The target is a DUF2946 domain-containing protein from Thauera.

Target sequence: MEDKLPRWPNVPACYGWLSLDARGRWRLQDETISHPGMIAFLDANYTCEADGSWLVNNGPQRVYVRLDSAPWILRLQPDHRFLTHSGRCVSPHGAILLDGDGRVFMDTDAGPAALDDRDLAMLFADVRTTAGESASESDLLALMRQAGVRSEATPPPAADSAAATVNLQWHGLPVLSLGHEHAAARLGFIANPAPADAAPGQAAPS

Starting binder sequence: GKKELKELIDAILDSKNAGLRYYLASRVLARHSKKLLKEVEKAHEMYKEEKWTAKEYKKKIKELFEELLKAE

Co-folded model of the target and the binder:
């Protein structure tokens, strides 16, 4: 068997080496990992900490993951199930959240997730008003503009979100704009984990 | 009218999201031309199969809308 396991530093907590892209592909130092055994290892040992960090547990090591979108990347199936990038079937709860770039996020029984953009049309085809009618083009564009027009200075109050929620839903879940909020903040995950002793302004690249 | 249609098309093309752009384009084209609807559906398959980039896909949708506006 070739030495195909990821090569990262032999330290108890490893940062800056592993990332997950918006299509659910693992990358080592920004190069896509294609080896099936390595992917299987990463998928099997992927977990989170209470602070919202996501990592691969390598026994004595925690290898923290930079997230381009979310901890789970979903494919929507014709029967309305969601499968993660690792093939896990998950169920959404809470709201379907739309950002200003038209990305879709949600919380699930496995944690925070983003929908692969190839499945957005299938999702939107089932977005309906509370009366059960298909969402109009204007409704969807307005929701997008709410999410995307120059980050609003104020966090969305529940009242503003509730008004948008009452209008649109997907299979019983409210469809809401994120407004000026980032999905990571709303869903409680850390997209760019860093060592606790890292000084503010320590930006990649070094 | 034609002015309202053009404004809707411009709004759709301003979207950064390829999936939303396609979904809205397909709904507009479905109301106006079965031929153009079939063309945008084919473009979507090319994108899903990763044969086209998001930029190439958007360009095709824009061309189909230009063709629609000439016929209207």
């Amino acid at each position: 068997m070739e030495d195909k396991l990821p090569r990262w530093p032999n330290v108890p907590a490893c940062y800056g080496w592993l990332s997950l892209d918006a299509r659910g592909r693992w990358r080592l130092q920004d190069e896509t990992i294609s080896h099936p055994g390595m992917i299987a290892f990463l998928d099997a040992n992927y977990t989170c900490e209470a602070d919202g960090s996501w990592l691969v547990n390598n026994g004595p090591q925690r290898v923290y993951v930079r997230l381009d979108s979310a901890p789970w990347i979903l494919r929507l199936q014709p029967d309305h199930r969601f499968l993660t990038h690792s093939g896990r079937c998950v169920s959404p709860h809470g709201a379907i959240l739309l950002d200003g770039d038209g990305r879709v996020f949600m919380d699930t029984d496995a944690g925070p997730a983003a929908l692969d953009d190839r499945d957005l049309a299938m999702l939107f085809a089932d977005v309906r008003t509370t009366a059960g009618e298909s969402a109009s083009e204007s409704d969807l564009l307005a929701l997008m503009r709410q999410a995307g027009v120059r980050s609003e200075a104020t966090p969305p109050p529940a009242a503003d979100s509730a008004a948008a929620t009452v209008n649109l839903q997907w299979h019983g879940l409210p469809v809401l704009s994120l407004g000026h909020e980032h999905a990571a903040a709303r869903l409680g995950f850390i997209a760019n984990p860093a060592p606790a002793d890292a000084a503010p302004g320590q930006a990649a690249p070094s | 009218g034609k002015k309202e249609l053009k404004e809707l098309i411009d709004a759709i093309l301003d979207s950064k999201n390829a999936g939303l752009r396609y979904y809205l384009a397909s709904r507009v084209l479905a109301r106006h031309s079965k031929k153009l609807l079939k063309e945008v559906e084919k473009a979507h398959e090319m994108y899903k199969e990763e044969k086209w980039t998001a930029k190439e896909y958007k360009k095709k949708i824009k061309e189909l809308f230009e063709e629609l506006l000439k016929a209207e």

All structures and binding outcomes here are computed predictions, with no experiments behind them.

## Mutant 1: G19A, L20F, K48Y

With G19A, L20F and K48Y in the binder, predicted binding is weaker than for the starting design, which stays the parent sequence. In helix 2, A19 rests against target L120, and F20 adds target L141 to the leucine's contacts. In helix 3, the Y48 backbone hydrogen-bonds to target R23, while binder Y47 loses its own bond there. The added bulk may disturb neighbouring interactions.

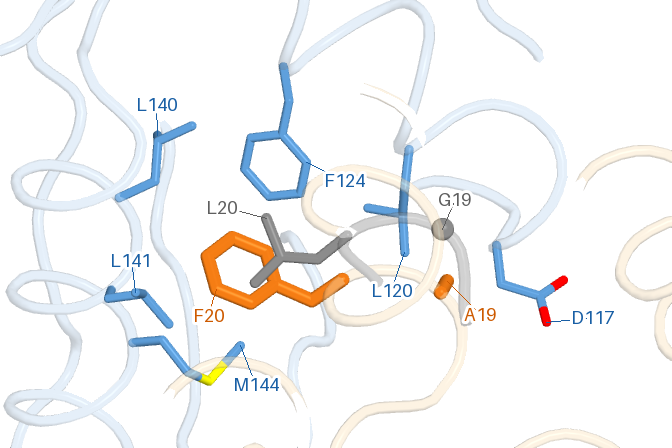
L20F and G19A, with old side chains in gray, new ones in orange, and target residues including L120, F124 and L141 in blue. Here and below, any dashes link polar atoms that lie close in one sampled model; the text follows the consensus of the predictions, so the two can differ.

## Mutant 2: I12V, K16R, Y22V

Combining I12V, K16R and Y22V decreases predicted affinity. In the binder's first loop, R16 keeps the salt bridge to target D101 but loses the lysine's packing. V22 no longer reaches target A121, and V12 gives up a marginal contact with target L141, so the shorter side chains probably cover less surface.

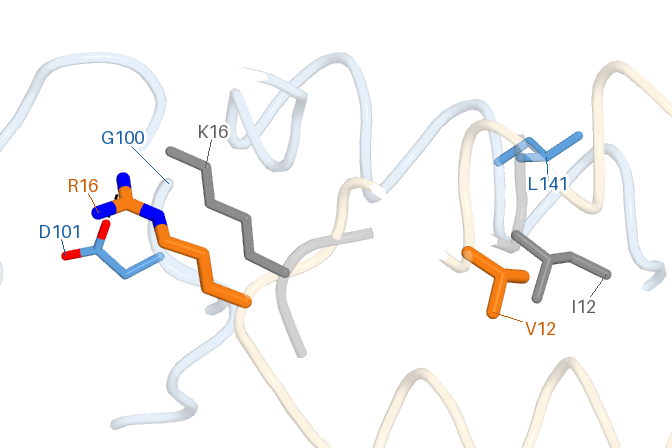
K16R and I12V with target G100, D101 and L141.

## Mutant 3: S15E, L24F, R27H

S15E, L24F and R27H make the modelled interface deteriorate sharply. Binder R27 forms a salt bridge with target E137 and a hydrogen bond to the A135 backbone, and the shorter histidine keeps neither. F24 trades target E137 and L141 for M144, where E15 also places a charge against a nonpolar side chain. Any of these could contribute.

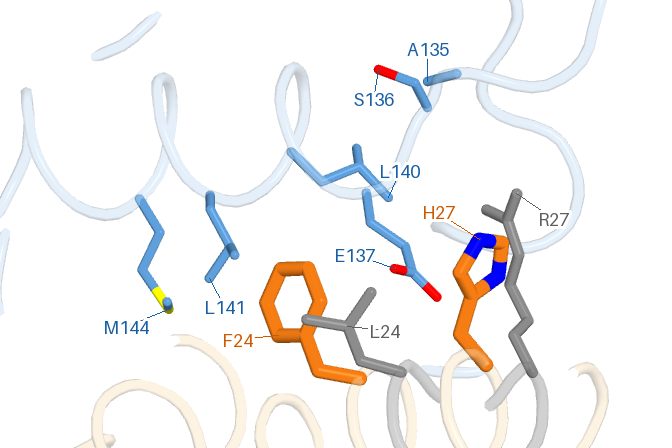
L24F and R27H near target A135, E137, L140 and M144.

## Mutant 4: A11Y, Y23K, E50V

The mutant carrying A11Y, Y23K and E50V is far inferior by the score. It cannot be placed reliably, so only the old contacts offer clues. Binder Y23 lies on target A121, F124, A125 and L140, a hydrophobic patch likely to suit lysine poorly. Valine cannot replace E50's salt bridges to target R23 and R25, and Y11 may crowd target L141.

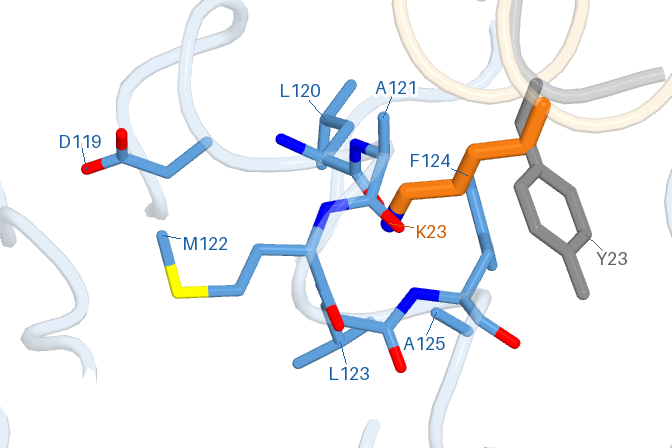
Y23K overlaid on the parent's pose, beside target A121, F124 and A125.

## Mutant 5: A11Q, N17L, R27N

With A11Q, N17L and R27N, predicted binding is much stronger. L17 gives up a hydrogen bond to the target G102 backbone but lies against G102, R103 and D117. The backbones of binder A18 and G19 now bond to target D117, and binder H44 to the backbone of target R118.

Better seating of the start of helix 2 may outweigh the losses: N27 holds target E137 by a hydrogen bond instead of a salt bridge, and Q11 leaves target L141. No change is tested alone, and all three enter the parent sequence.

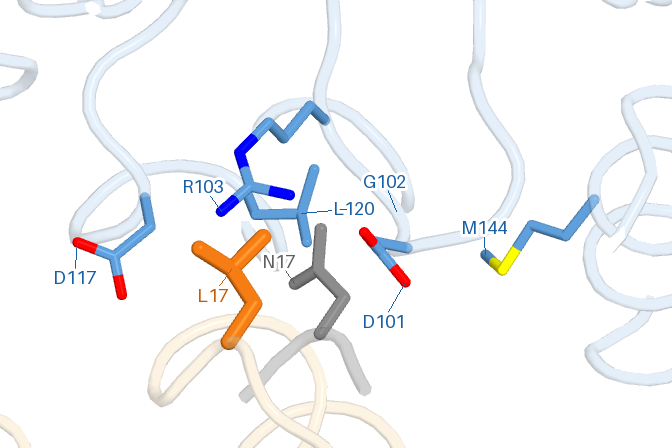
N17L among target G102, R103 and D117.

## Mutant 6: L17M, G19Q, R31Y, Y47H

L17M, G19Q, R31Y and Y47H are predicted to weaken binding greatly, and no dependable pose emerges. In the parent sequence, the G19 backbone bonds to target D117, an approach that glutamine could obstruct. Histidine may also be too short to reproduce binder Y47's hydrogen bonds to target R23 and D117.

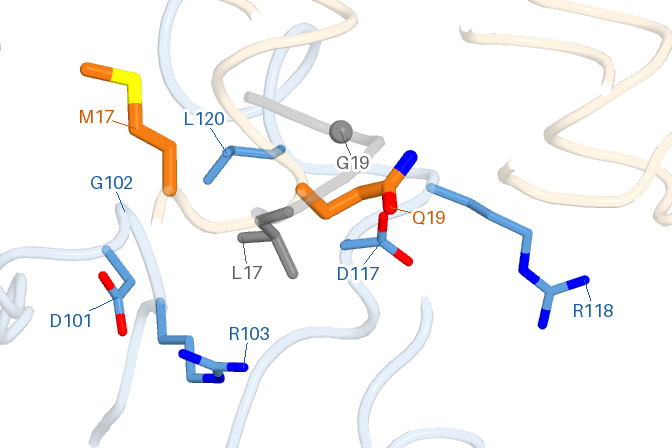
L17M and G19Q superimposed on the parent's pose, near target G102, R103 and D117.

## Mutant 7: A18P, Y23F, L24F

Introducing A18P, Y23F and L24F into helix 2 decreases predicted affinity. Proline has no amide hydrogen, consistent with the loss of A18's backbone bond to target D117. F23 keeps the tyrosine's hydrophobic partners but leaves target E137, while F24 adds target M144. The missing backbone bond is one plausible cost.

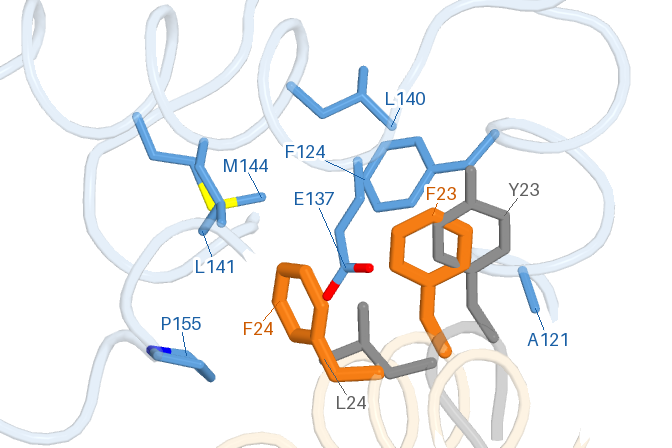
Y23F and L24F facing target F124, E137, L141 and M144.

## Mutant 8: S15V, L17N, N27R, Y57L

After S15V, L17N, N27R and Y57L, the modelled interface improves. V15 gives the loop a nonpolar contact with target M144 that serine lacked. N17 pairs backbone to backbone with target D101, and binder K16 regains its salt bridge there. R27 again engages target A135 and E137, while L57 has no lasting target contact.

These gains appear to outweigh the hydrogen bonds lost by binder A18 and H44. This mutant becomes the parent sequence, keeping Q11 and returning positions 17 and 27 to their starting residues.

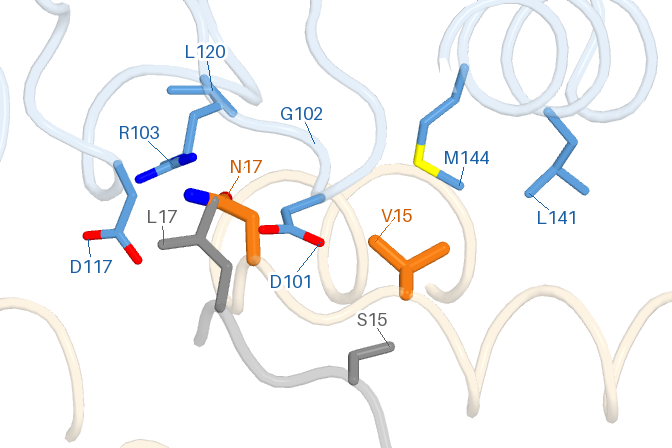
L17N and S15V with target D101, G102 and M144.

## Mutant 9: N17L, L20I, Y22V, R27H

N17L, L20I, Y22V and R27H together give weaker predicted binding. H27 hydrogen-bonds to target E137 but lacks arginine's salt bridge and its bond to target A135. V22 loses target A121, and binder K16 loses its salt bridge. Since I20 keeps the same partners and L17 retains the backbone bond to target D101, the losses elsewhere seem the likelier cause.

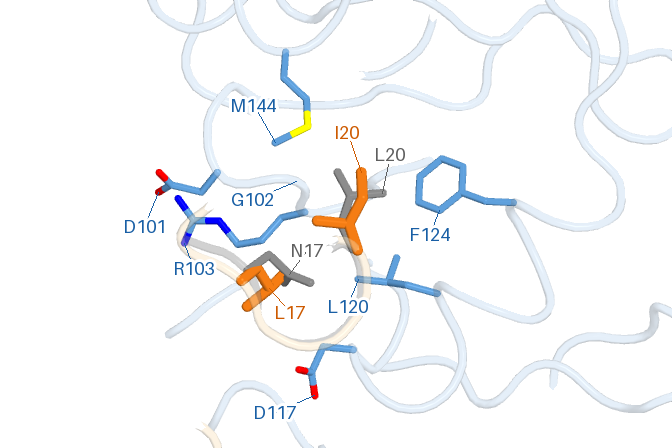
L20I and N17L beside target G102, D117, F124 and M144.

## Mutant 10: K16Y, N17S, R27K

K16Y, N17S and R27K leave predicted affinity about the same, so the parent sequence stays. Y16 and K27 still touch target D101 and E137, respectively, without salt bridges, and K27 keeps the bond to target A135. S17 adds a hydrogen bond to the target G102 backbone, which may compensate.

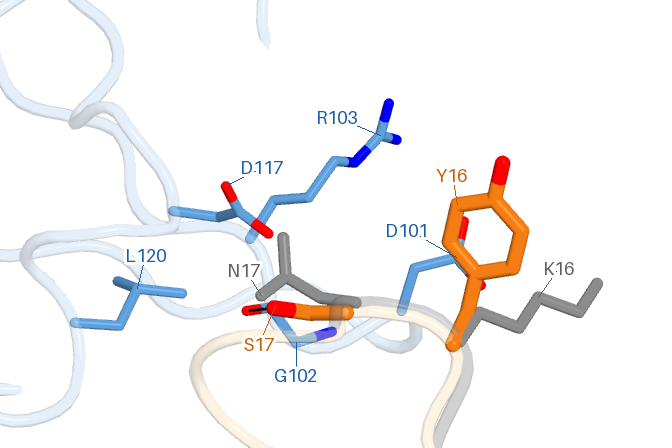
N17S and K16Y next to target D101 and G102.

## Mutant 11: Q11F, Y23I, R27F, H44Y

With Q11F, Y23I, R27F and H44Y, predicted affinity decreases steeply. F11 and Y44 both gain contacts, but I23 loses the tyrosine's hydrogen bond to the target F124 backbone, and F27 cannot make arginine's polar bonds to target A135 and E137. Binder V15 and K16 also disengage. The new contacts apparently fail to make up for these losses.

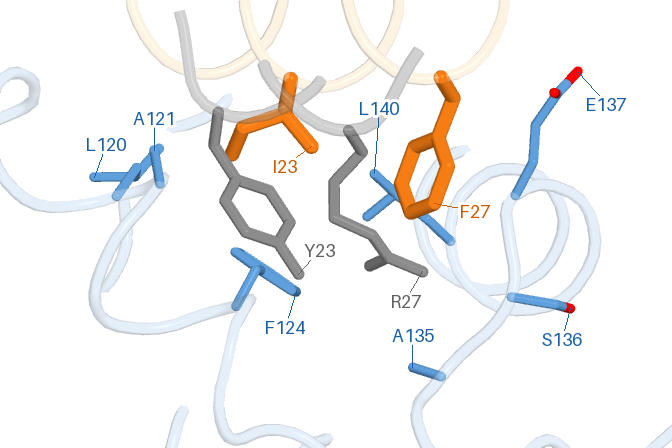
Y23I and R27F with target F124, A135, E137 and L140.

## Mutant 12: N17D, Y47W, E72L

The combination of N17D, Y47W and E72L is roughly level by the score and is not carried forward. D17 preserves the backbone bond to target D101, though it sits near the like charge of target D117. W47 loses the tyrosine's hydrogen bonds but still covers target D117 and R118, suggesting that a large ring is enough. L72 stays off the interface.

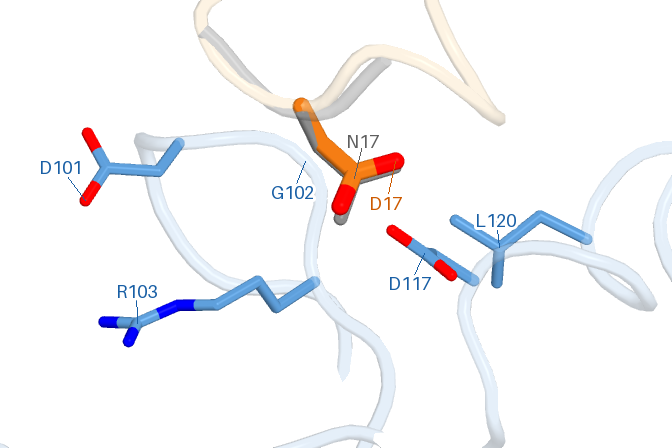
N17D near target D101, G102 and D117.

## Mutant 13: Q11K, L20M, Y22F, E50D

Predicted binding hardly moves with Q11K, L20M, Y22F and E50D, and the parent sequence is kept. K11, M20 and F22 retain their predecessors' partners, so contact with target A121 seems not to need the tyrosine hydroxyl. The shorter D50 keeps the salt bridge to target R23 and loses the one to R25.

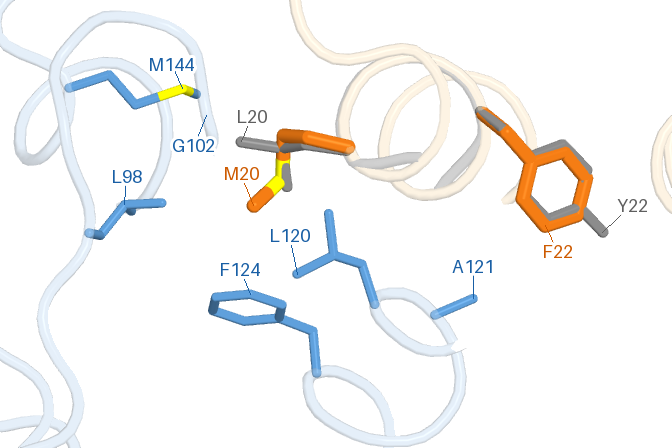
L20M and Y22F against target G102, A121, F124 and M144.

## Mutant 14: N17D, R31K, Y47W, A71E

N17D, R31K, Y47W and A71E yield a modelled interface of similar quality, leaving the parent sequence in place. D17 and W47 behave as in mutant 12. K31 maintains the salt bridge to target E137, so either positive side chain appears to serve. E71, in helix 4, makes no stable target contact.

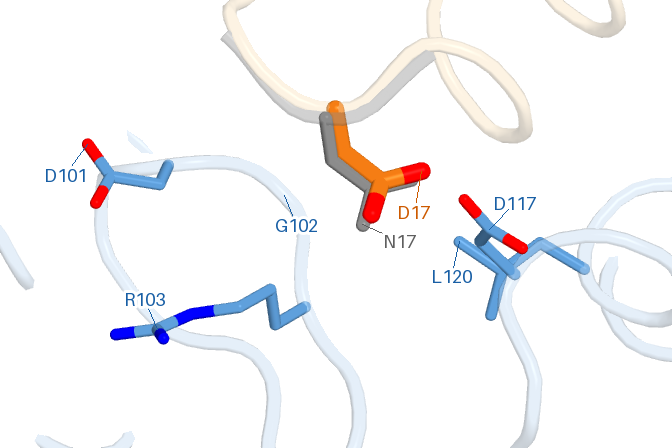
N17D with target D101, G102, R103 and D117.

## Mutant 15: D14F, K16F, R27K, K48R

D14F, K16F, R27K and K48R are predicted to weaken binding. F16 and K27 lose the salt bridges to target D101 and E137, and unlike in mutant 10, K27 also misses target A135, which may matter. R48 gains a salt bridge to target D119 but approaches the positive target R75. F14 finds no steady partner.

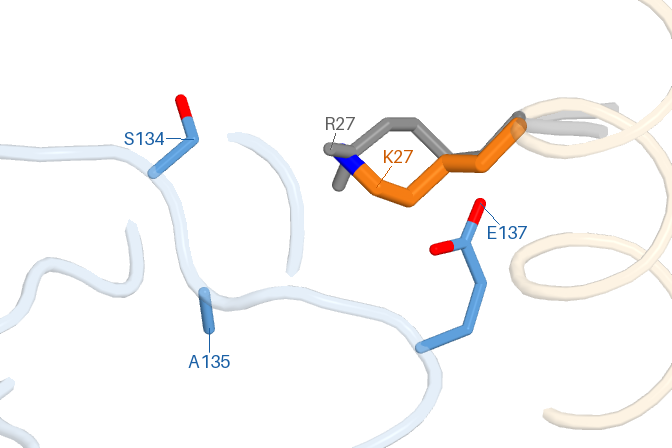
R27K beside target S134, A135 and E137.

## Mutant 16: Q11V, N17S, G19L, L24K

With Q11V, N17S, G19L and L24K, predicted binding is far weaker. There is no trustworthy pose to inspect. Judging from the parent sequence, L19 could block the backbone's approach to target D117, and K24 would bring a charge against target L140 and L141. S17, tolerated in mutant 10, is less suspect.

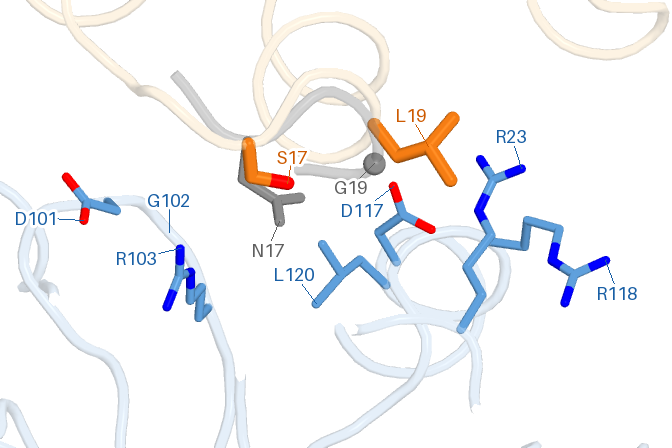
N17S and G19L laid over the parent's pose, near target D101, G102 and D117.

## Mutant 17: L8R, V15M, Y47T

L8R, V15M and Y47T cause a large decrease in predicted affinity. R8 gains a salt bridge to target E137 and a hydrogen bond to S138, and M15 still meets target M144. However, T47 only grazes target R23 and loses the tyrosine's hold on D117 and R118. Given the tolerance for tryptophan, removing the large ring is a likely cause.

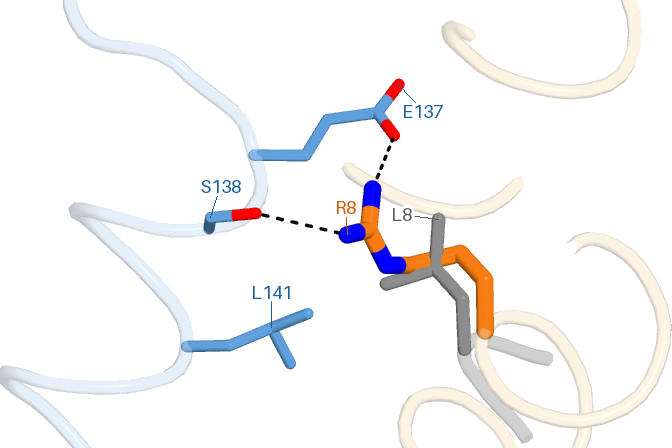
L8R with target E137, S138 and L141.

## Mutant 18: K6E, N17D, L20M, V40L

K6E, N17D, L20M and V40L leave predicted binding essentially unchanged and are not adopted. D17 keeps the backbone bond to target D101, and the flexible M20 meets target G102, F124 and M144 as leucine does. Neither E6 nor L40 engages the target.

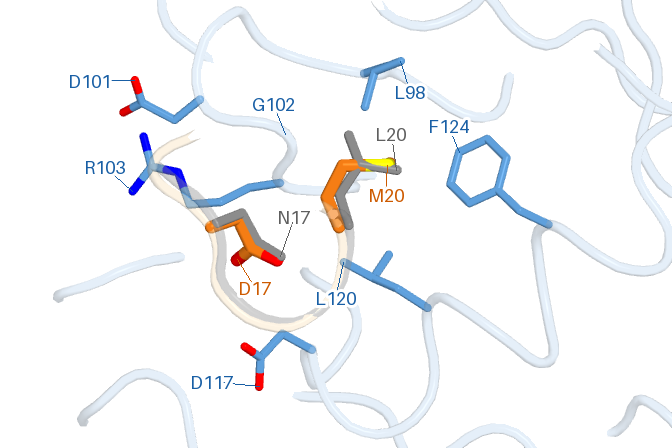
N17D and L20M among target D101, G102, D117 and F124.

## The resulting design and the target's preferences

The best design is mutant 8, far superior to the start by the score and with a confidently predicted interface. It differs from the start by A11Q, S15V and Y57L.

Final binder sequence: GKKELKELIDQILDVKNAGLRYYLASRVLARHSKKLLKEVEKAHEMYKEEKWTAKELKKKIKELFEELLKAE

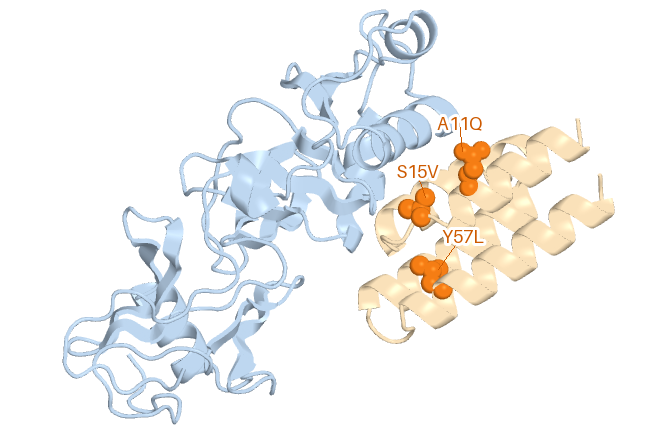
The final complex, with the target pale blue, the binder pale orange, and side chains that differ from the start as orange spheres.

Because the changes come in groups, preferences at single positions are inferences. The predictions favor a hydrophobic face on binder helix 2: leucine or methionine at 20, an aromatic ring at 22, tyrosine at 23 and leucine at 24, covering target A121, F124, L140, L141 and M144. Binder Q11 and V15 extend that coverage, and glycine at 19 lets the backbone approach target D117.

Around this face, they favor a large aromatic residue at binder position 47 against target D117 and R118, an acid at 50 for target R23, and a positive residue at 31 for target E137. Arginine at 27 reaches both target A135 and E137, although asparagine and lysine work in some combinations. Binder position 17 accepts several side chains, and the K16 salt bridge appears dispensable.

The changes to avoid, according to these predictions, are adding a side chain at binder position 19, putting lysine at 23 or 24, using phenylalanine at 24, shrinking the residues at 22 or 47, and placing histidine or phenylalanine at 27.